# Designing a minibinder against a lipocalin-like domain

The target is a lipocalin-like domain-containing protein.

Target sequence: MAITNTAIVDTTSKYIVQSKGIKDETDQIVVDAEKLSSGTNQSKVCLIECHFQIKGTGTLKLSAESETNDLSFTGNGKYGLRPDELKFGDDKIIKLTTDSNVESYLLITEFRRK

Starting binder sequence: MTEDERRRRMRAALEAHMAELDRAFDAFRAIDDSGDPDVIARFFDFMDPLTKGFIPEIRRIHADDDDDG

Computed backbone of the complex, before any changes:
């Protein structure tokens, strides 16, 4: 089963998406800024915050080509609510990868569109 | 509505929704805790109505920027 994305909000300035899936997913696309409504090849997104539920003992990873470090999540939690948390900024595509110990995941992620 | 107020309403709605989904997951796993992909797919189907109820709430928060009626 591959990632299933459901757009909750898609305006000119904001994109909020629910993503769900299972173990052993590699480089699944969470968002492609160019393909959002009114998107262009200049479009980018900034990660604002993420609410996640990851069942099992595995790790969910968010990555982007322009970022040197990935974000790794386990269990249930929230990310991006504190100003000192490192976030992705100015990315064209955000990807998701799960290991073999992720039984299921559900994320709701907010991006600012640029 | 101010951006700070919108952010607060959004977080409250998200937290409530995630808690509802977590409770739904627990109820489903009390019936079948195998972790089989087919079971997980049924759980996702079980949750779809909750997502359908959540989306309009969030869109209303964004529709009510300065026109709170």
């Amino acid at each position: 089963m591959a990632i299933t994305n459901t757009a909750i909000v898609d305006t000119t300035s904001k994109y909020i998406v629910q993503s769900k899936g299972i173990k052993d997913e590699t480089d699944q696309i969470v968002v492609d800024a160019e393909k959002l409504s009114s998107g262009t090849n200049q479009s980018k997104v900034c990660l604002i915050e993420c609410h996640f539920q990851i069942k099992g003992t595995g790790t969910l990873k968010l990555s982007a080509e322009s970022e040197t470090n990935d974000l790794s999540f386990t269990g249930n939690g929230k990310y991006g609510l504190r100003p000192d948390e490192l976030k992705f900024g100015d990315d064209k595509i955000i990807k998701l990868t799960t290991d073999s110990n992720v039984e299921s995941y559900l994320l709701i992620t907010e991006f600012r569109r640029k | 509505m101010t951006e700070d107020e919108r952010r607060r309403r959004m977080r409250a709605a998200l937290e409530a929704h995630m808690a509802e989904l977590d409770r739904a997951f627990d109820a489903f796993r009390a019936i079948d805790d195998s972790g089989d992909p087919d079971v997980i797919a049924r759980f996702f189907d079980f949750m779809d109505p909750l997502t359908k109820g959540f989306i309009p709430e969030i869109r209303r928060i964004h529709a009510d920027d300065d026109d709170d009626g």

All structures and changes in binding described here are computed predictions, unconfirmed by measurement.

## The two helices and the tail

Q: What do Arg11Glu and His17Asp, both in the binder's first helix, do to the starting design?

A: Predicted binding is greatly reduced, and the starting design stays. Arg11 originally forms a salt bridge with target Glu49 and rests against target Leu81, while His17 grazes target Gln18 and Ile108. The variant cannot be placed reliably on the target, so its contacts are unknown. Repulsion between the new Glu11 and target Glu49 is plausible, but either replacement could be responsible.

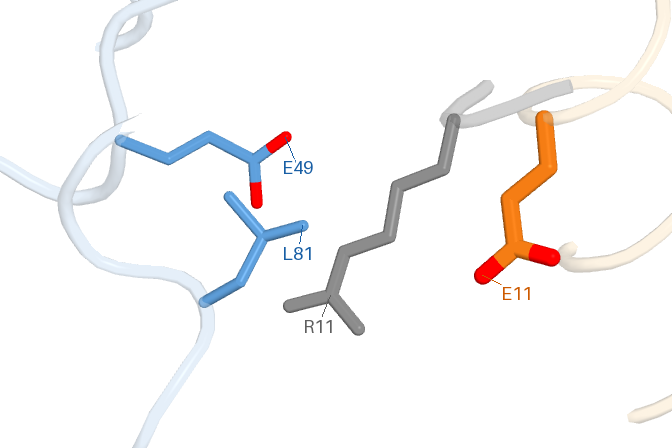
Arg11Glu is overlaid on the earlier design's pose near target Glu49 and Leu81, with the old side chain gray, the new one orange and target residues blue. These views use one predicted model apiece and draw its polar contacts as dashes; the description keeps to bonds found in a majority of the models.

Q: How does the binder fare with Phe44Glu and His62Gln in its second helix?

A: It ranks worse than the starting design and is set aside. Phe44 covers target Met1, Lys20 and Gly21. Glu44 keeps only Lys20, forming a salt bridge as binder Asp48 loses its own to that lysine. Gln62 preserves the hydrogen bond to target Lys14 but loses target Val9. Giving up aromatic packing merely to relocate a salt bridge may be the cost.

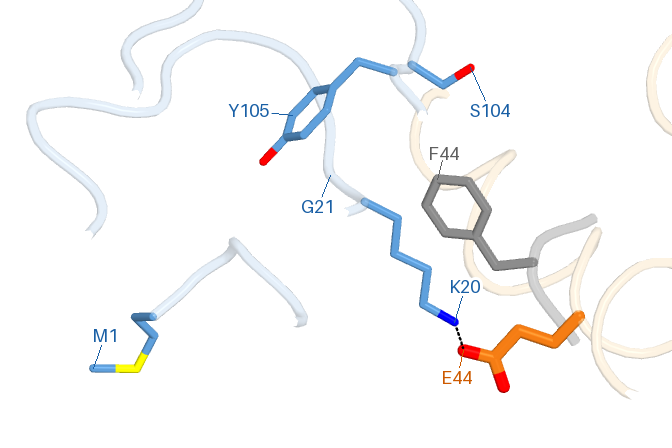
Phe44Glu is shown with target Met1, Lys20 and Gly21.

Q: What if His62Gln is paired with Asp65Glu, in the binder's tail loop?

A: Predicted binding is improved, making this the best design so far. Like histidine, Gln62 touches target Val9 and hydrogen-bonds to target Lys14, while neither residue at position 65 makes a lasting contact. Elsewhere, binder His17 gains a hydrogen bond to target Gln18, and binder Ile58 reaches target Val9. The benefit may therefore be indirect. The result also casts suspicion on Phe44Glu in the previous variant.

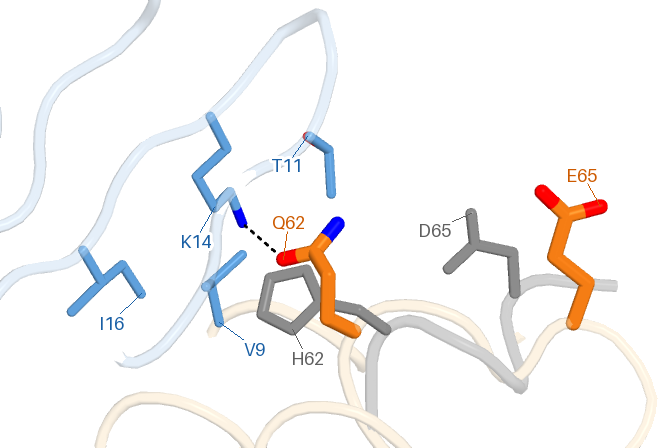
His62Gln and Asp65Glu appear with target Val9, Thr11, Lys14 and Ile16.

## Polar contacts and packing along the helices

Q: What follows from Thr51Glu and Ile58Val in the binder's second helix?

A: This variant ranks worse than the best design so far and is dropped. Glu51 retains threonine's hydrogen bond to target Gln18 and adds a salt bridge to target Lys20. Ile58 touches target Ile8 and Val9, whereas the shorter valine reaches only Ile8. Thinner hydrophobic packing, or the cost of stripping water from glutamate, may outweigh the new charge pair.

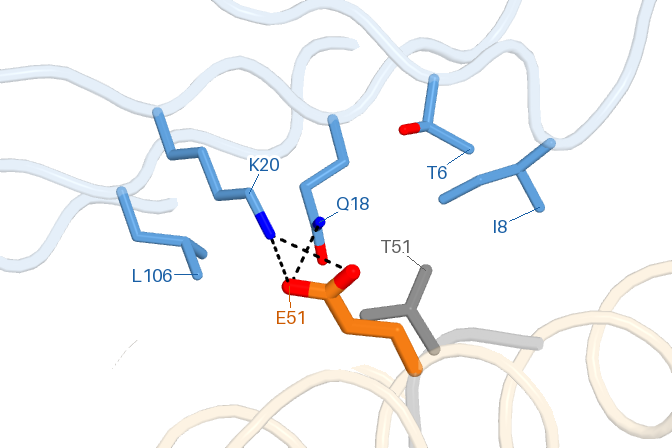
Thr51Glu is shown among target residues including Gln18 and Lys20.

Q: How do Glu15Gln and His17Phe in the first helix affect the binder?

A: They greatly reduce predicted binding, and neither is kept. Beforehand, Glu15 forms a salt bridge with target Lys78 and His17 hydrogen-bonds to target Gln18. Glutamine lacks the charge for the first interaction, and phenylalanine lacks the polar atoms for the second. Either loss could matter, but the variant has no dependable modelled position in which to check.

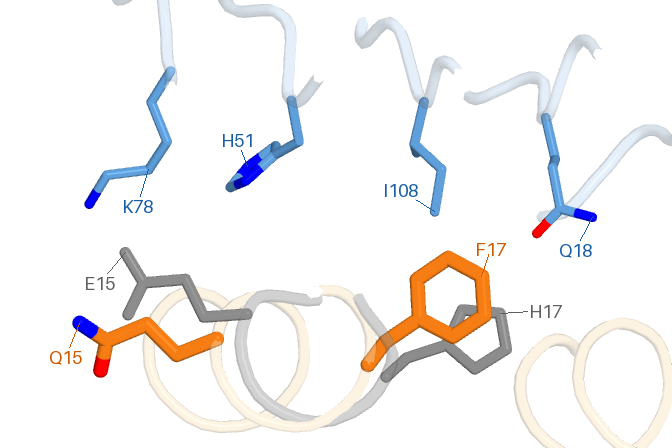
His17Phe and Glu15Gln are overlaid on the earlier design's pose beside target Gln18, His51, Lys78 and Ile108.

Q: What does Arg29Lys do, late in the binder's first helix?

A: Predicted binding is essentially unchanged, so Arg29 stays. Lysine is also positively charged and makes the same salt bridge with target Glu103. Binder Ile58 loses touch with target Val9 at no evident cost, which suggests that this contact alone counts for little.

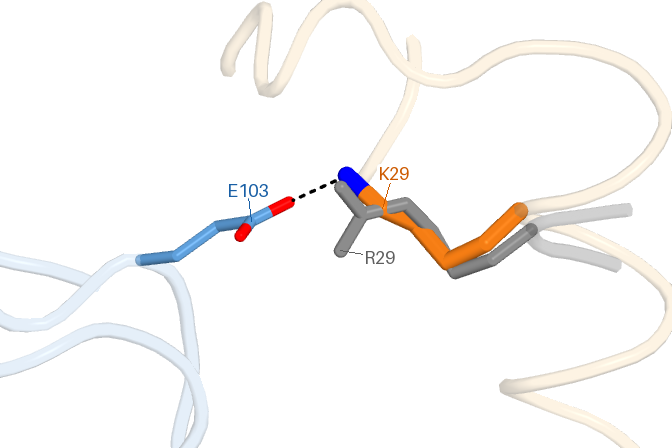
Arg29Lys is shown with target Glu103.

Q: What about Asp22Asn in the binder's first helix with Ile55Leu in its second?

A: The pair ranks worse and is discarded. Asn22 still lies against target Gln53, but a hydrogen bond replaces aspartate's salt bridge to target Lys55. Leu55, like isoleucine, contacts target Ile8. Other contacts disappear, including binder Leu14 with target His51 and binder Arg59 with the backbone of target Ala7. The lost charge or the altered branching at position 55 could each be responsible.

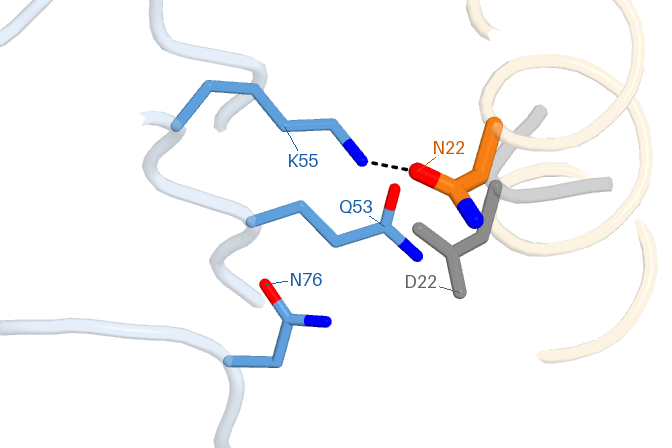
Asp22Asn appears beside target Gln53, Lys55 and Asn76.

Q: How does the binder respond to Ala19Leu and Arg29Met in its first helix?

A: It ranks about the same, and the best design so far stands. Position 19 only brushes target Gln53, whether as alanine or leucine. Met29 gives up arginine's salt bridge to target Glu103 and finds no stable partner, while binder Arg7 loses its bridge to target Glu110. These charge pairs seem dispensable here, perhaps because water competes well for them.

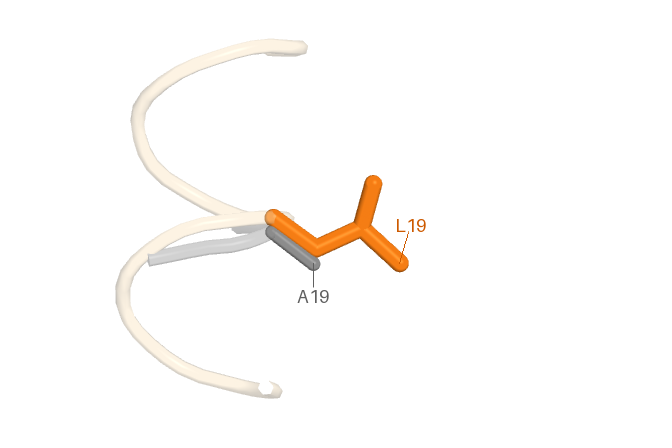
Ala19Leu is shown with no target residue near enough to draw.

Q: What happens with Leu21Met and Phe25Met, a turn apart in the binder's first helix?

A: The variant ranks better, and both replacements are carried forward. Met21 takes over leucine's contact with target Leu106, and Met25 takes over phenylalanine's with target Lys55. That lysine gains a salt bridge from binder Asp26 and packing from binder Arg29, although the latter brings like charges close. Flexible methionines may let their neighbours settle around Lys55, but neither can be credited separately.

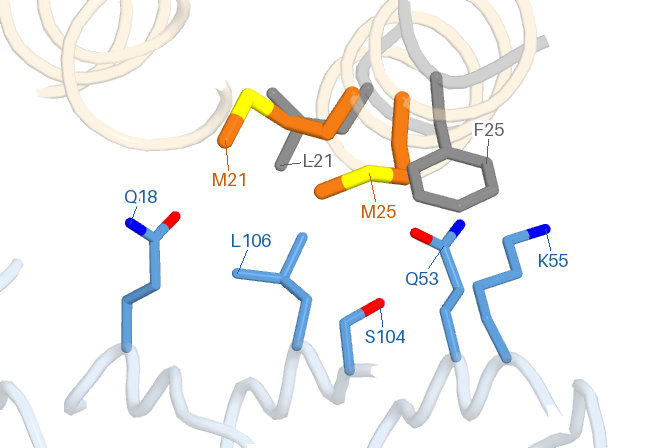
Leu21Met and Phe25Met are shown with target residues including Lys55 and Leu106.

## Around the target's Ile8 and Ile108

Q: What is the effect of Ile58Met in the binder's second helix?

A: This single replacement improves predicted binding and joins the best design so far. Met58 lies against target Ile8, as isoleucine does. Nearby, binder Phe54 now reaches target Ile108, and binder Arg59 leans on target Ile8. The longer, unbranched side chain probably lets the helix fit this hydrophobic patch more closely.

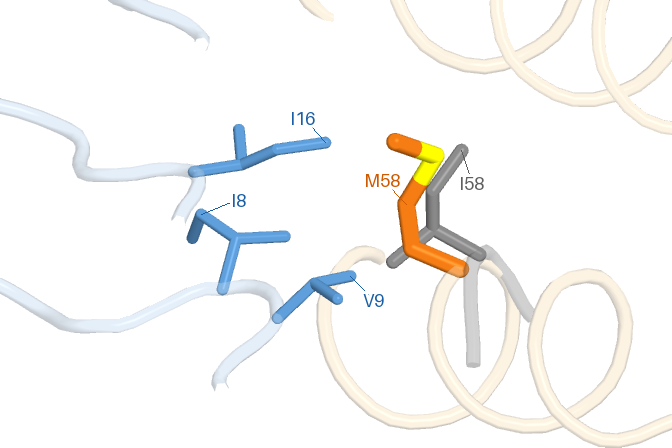
Ile58Met appears with target Ile8, Val9 and Ile16.

Q: Where do Leu14Ile in the first helix and Ile55Ala in the second leave the binder?

A: Its predicted binding is reduced, so both are rejected. Ile14 keeps leucine's contacts with target His51 and Ile108, Ala55 still touches target Ile8, and binder Arg11 gains contact with target Leu81. The contacts alone do not explain the decline, though alanine presumably buries less of Ile8 than isoleucine does.

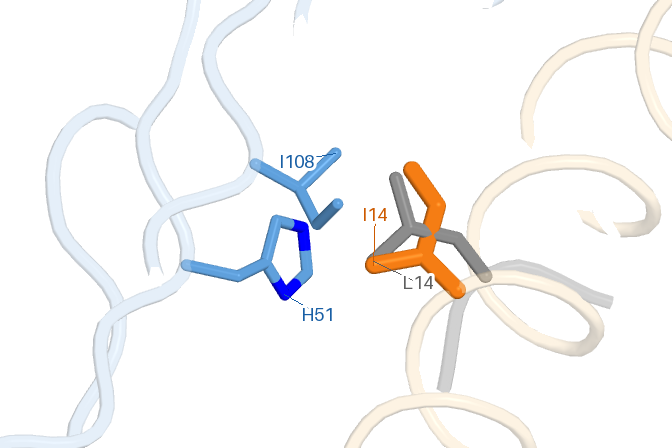
Leu14Ile is shown against target His51 and Ile108.

Q: And if Leu14Ile comes with Arg11Thr, also in the binder's first helix?

A: The ranking is about level, and the variant is not adopted. Ile14 again meets target His51 and Ile108. The short, neutral Thr11 loses arginine's salt bridge to target Glu49 and makes no persistent contact, so that bridge appears not to be essential.

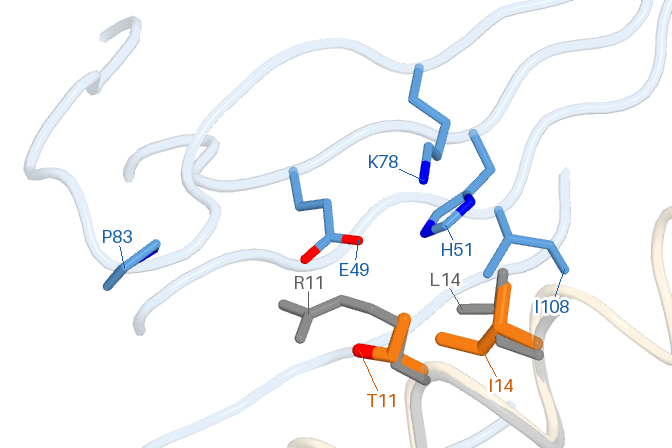
Leu14Ile and Arg11Thr appear with target residues including Glu49, His51 and Ile108.

## Around the target's Lys20 and Gly21

Q: What comes of Ala41Met and Phe44Gln, early in the binder's second helix?

A: The variant ranks worse and is left behind. Ala41 skims target Met1, whereas Met41 holds no steady contact. Phe44 spreads across target Met1, Lys20, Gly21 and Ser104, while Gln44 instead hydrogen-bonds to target Thr4 and Lys20. Binder Pro37 and Ile40 also lose target Ile22 and Ser104, respectively. This suggests that the aromatic ring helps seat this end of the helix.

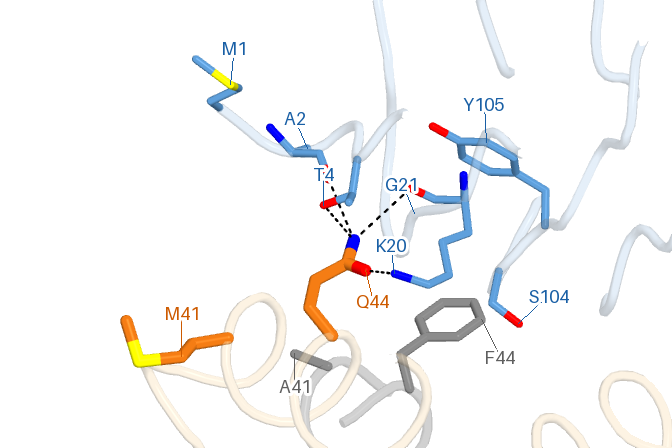
Phe44Gln and Ala41Met are shown with target residues including Met1, Thr4, Lys20 and Ser104.

Q: How does the binder do with Asp22Ser in its first helix and Phe44Glu in its second?

A: Predicted binding is sharply reduced, and the best design so far remains. Ser22 hydrogen-bonds to target Gln53 and Lys55, but lacks aspartate's salt bridge to Lys55 and hydrogen bond to target Asn76. Glu44 trades the ring's broad packing for contact with target Thr4 and a salt bridge to target Lys20. Binder Met18 also loses a backbone hydrogen bond with target Gln53. Two anchors may be weakened together, despite extra packing by binder Met25.

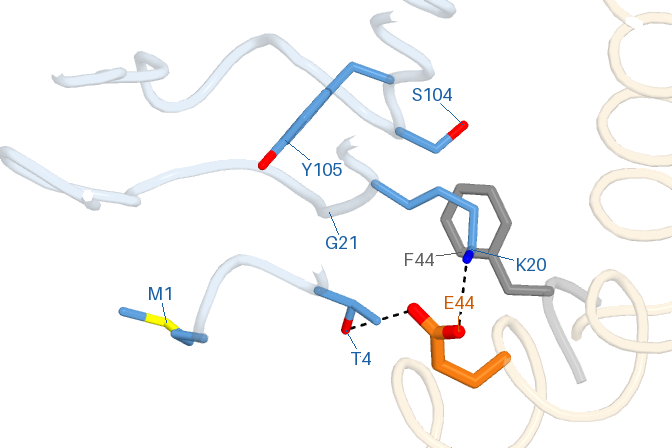
Phe44Glu appears among target residues including Met1, Thr4, Lys20 and Gly21.

## The first helix and the end of the second

Q: What does Leu14Ile do alone in the binder's first helix?

A: It leaves predicted binding about unchanged, and Leu14 is retained. Both isomers fit against target His51 and Ile108. Since this replacement is neutral by itself, Ile55Ala is the likely cause of the decline when the two are combined.

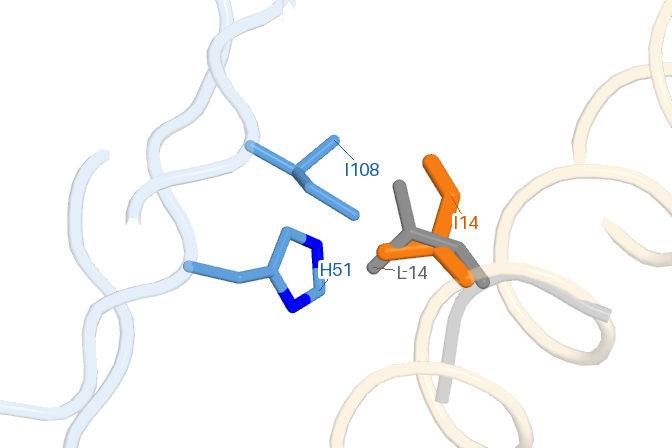
Leu14Ile is drawn beside target His51 and Ile108.

Q: How does Phe28Leu, late in the binder's first helix, compare?

A: It ranks much like the best design so far, which keeps Phe28. Neither side chain consistently touches the target, so the replacement probably leaves the interface undisturbed.

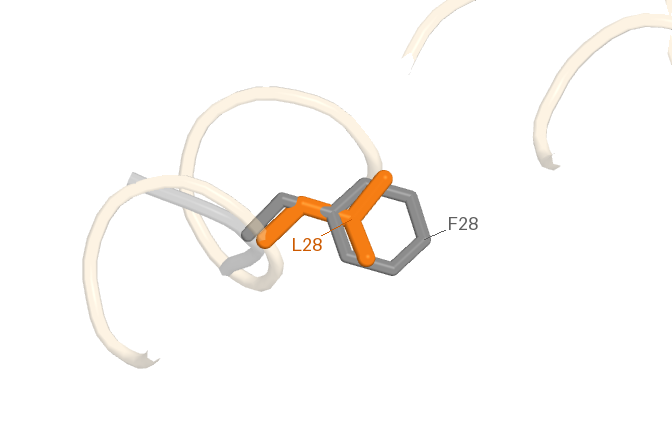
Phe28Leu is shown without target residues, as none is close enough.

Q: What results from Arg11Leu in the binder's first helix and Gln62Phe in its second?

A: Predicted binding is reduced, and neither replacement is taken up. Leu11 loses the salt bridge to target Glu49, only grazing that residue and target His51. Phe62 keeps target Val9 and Lys14 and exchanges target Thr11 for Ile16, but cannot make glutamine's hydrogen bond to Lys14. Because threonine is tolerated at position 11, that missing hydrogen bond is a plausible cause, although leucine may carry its own cost.

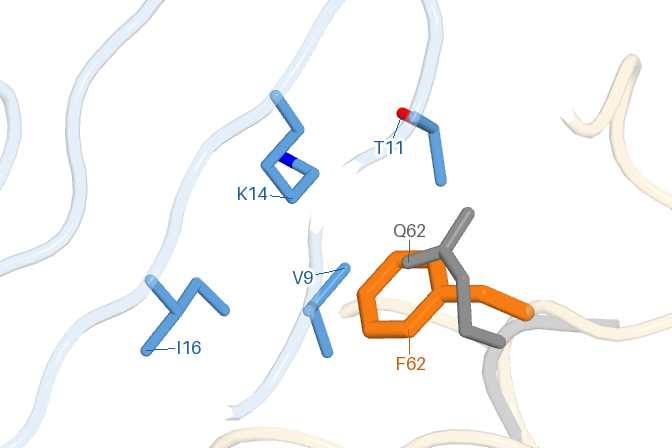
Gln62Phe appears with target Val9, Thr11, Lys14 and Ile16.

## The whole interface

The best design overall carries Leu21Met, Phe25Met, Ile58Met, His62Gln and Asp65Glu. It ranks far better than the starting design, and its interface is predicted with confidence.

Final binder sequence: MTEDERRRRMRAALEAHMAEMDRAMDAFRAIDDSGDPDVIARFFDFMDPLTKGFIPEMRRIQADEDDDG

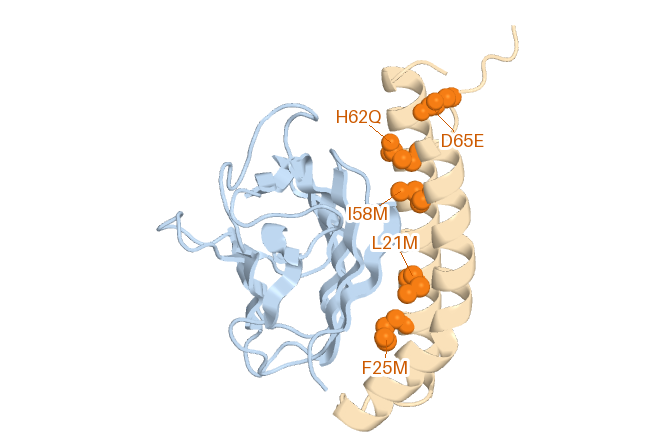
The final complex shows the target in pale blue and the binder in pale orange, with side chains that differ from the start as orange spheres.

The predictions favor two helices that lay hydrophobic side chains across the target's strands. Binder Leu14, Met18 and Met21 cover the patch around target His51, Leu106 and Ile108, while binder Phe54, Ile55 and Met58 gather around target Ile8. Methionine is favored at position 58, and jointly at 21 and 25. Position 14 accepts leucine or isoleucine, position 55 appears to need more bulk than alanine, and every variant that makes Phe44 polar ranks worse.

Around this core, the favored design pairs binder Asp22 and Asp26 with target Lys55, and hydrogen-bonds binder His17 and Gln62 to target Gln18 and Lys14, respectively. The salt bridges from binder positions 11 and 29 seem to matter less.

The predictions argue against trading hydrophobic packing for extra polar contacts, neutralizing binder Glu15 or Asp22, placing an acid opposite target Glu49, or removing the hydrogen bonds at binder positions 17 and 62. These cautions come from paired replacements, so the share of each position remains an inference.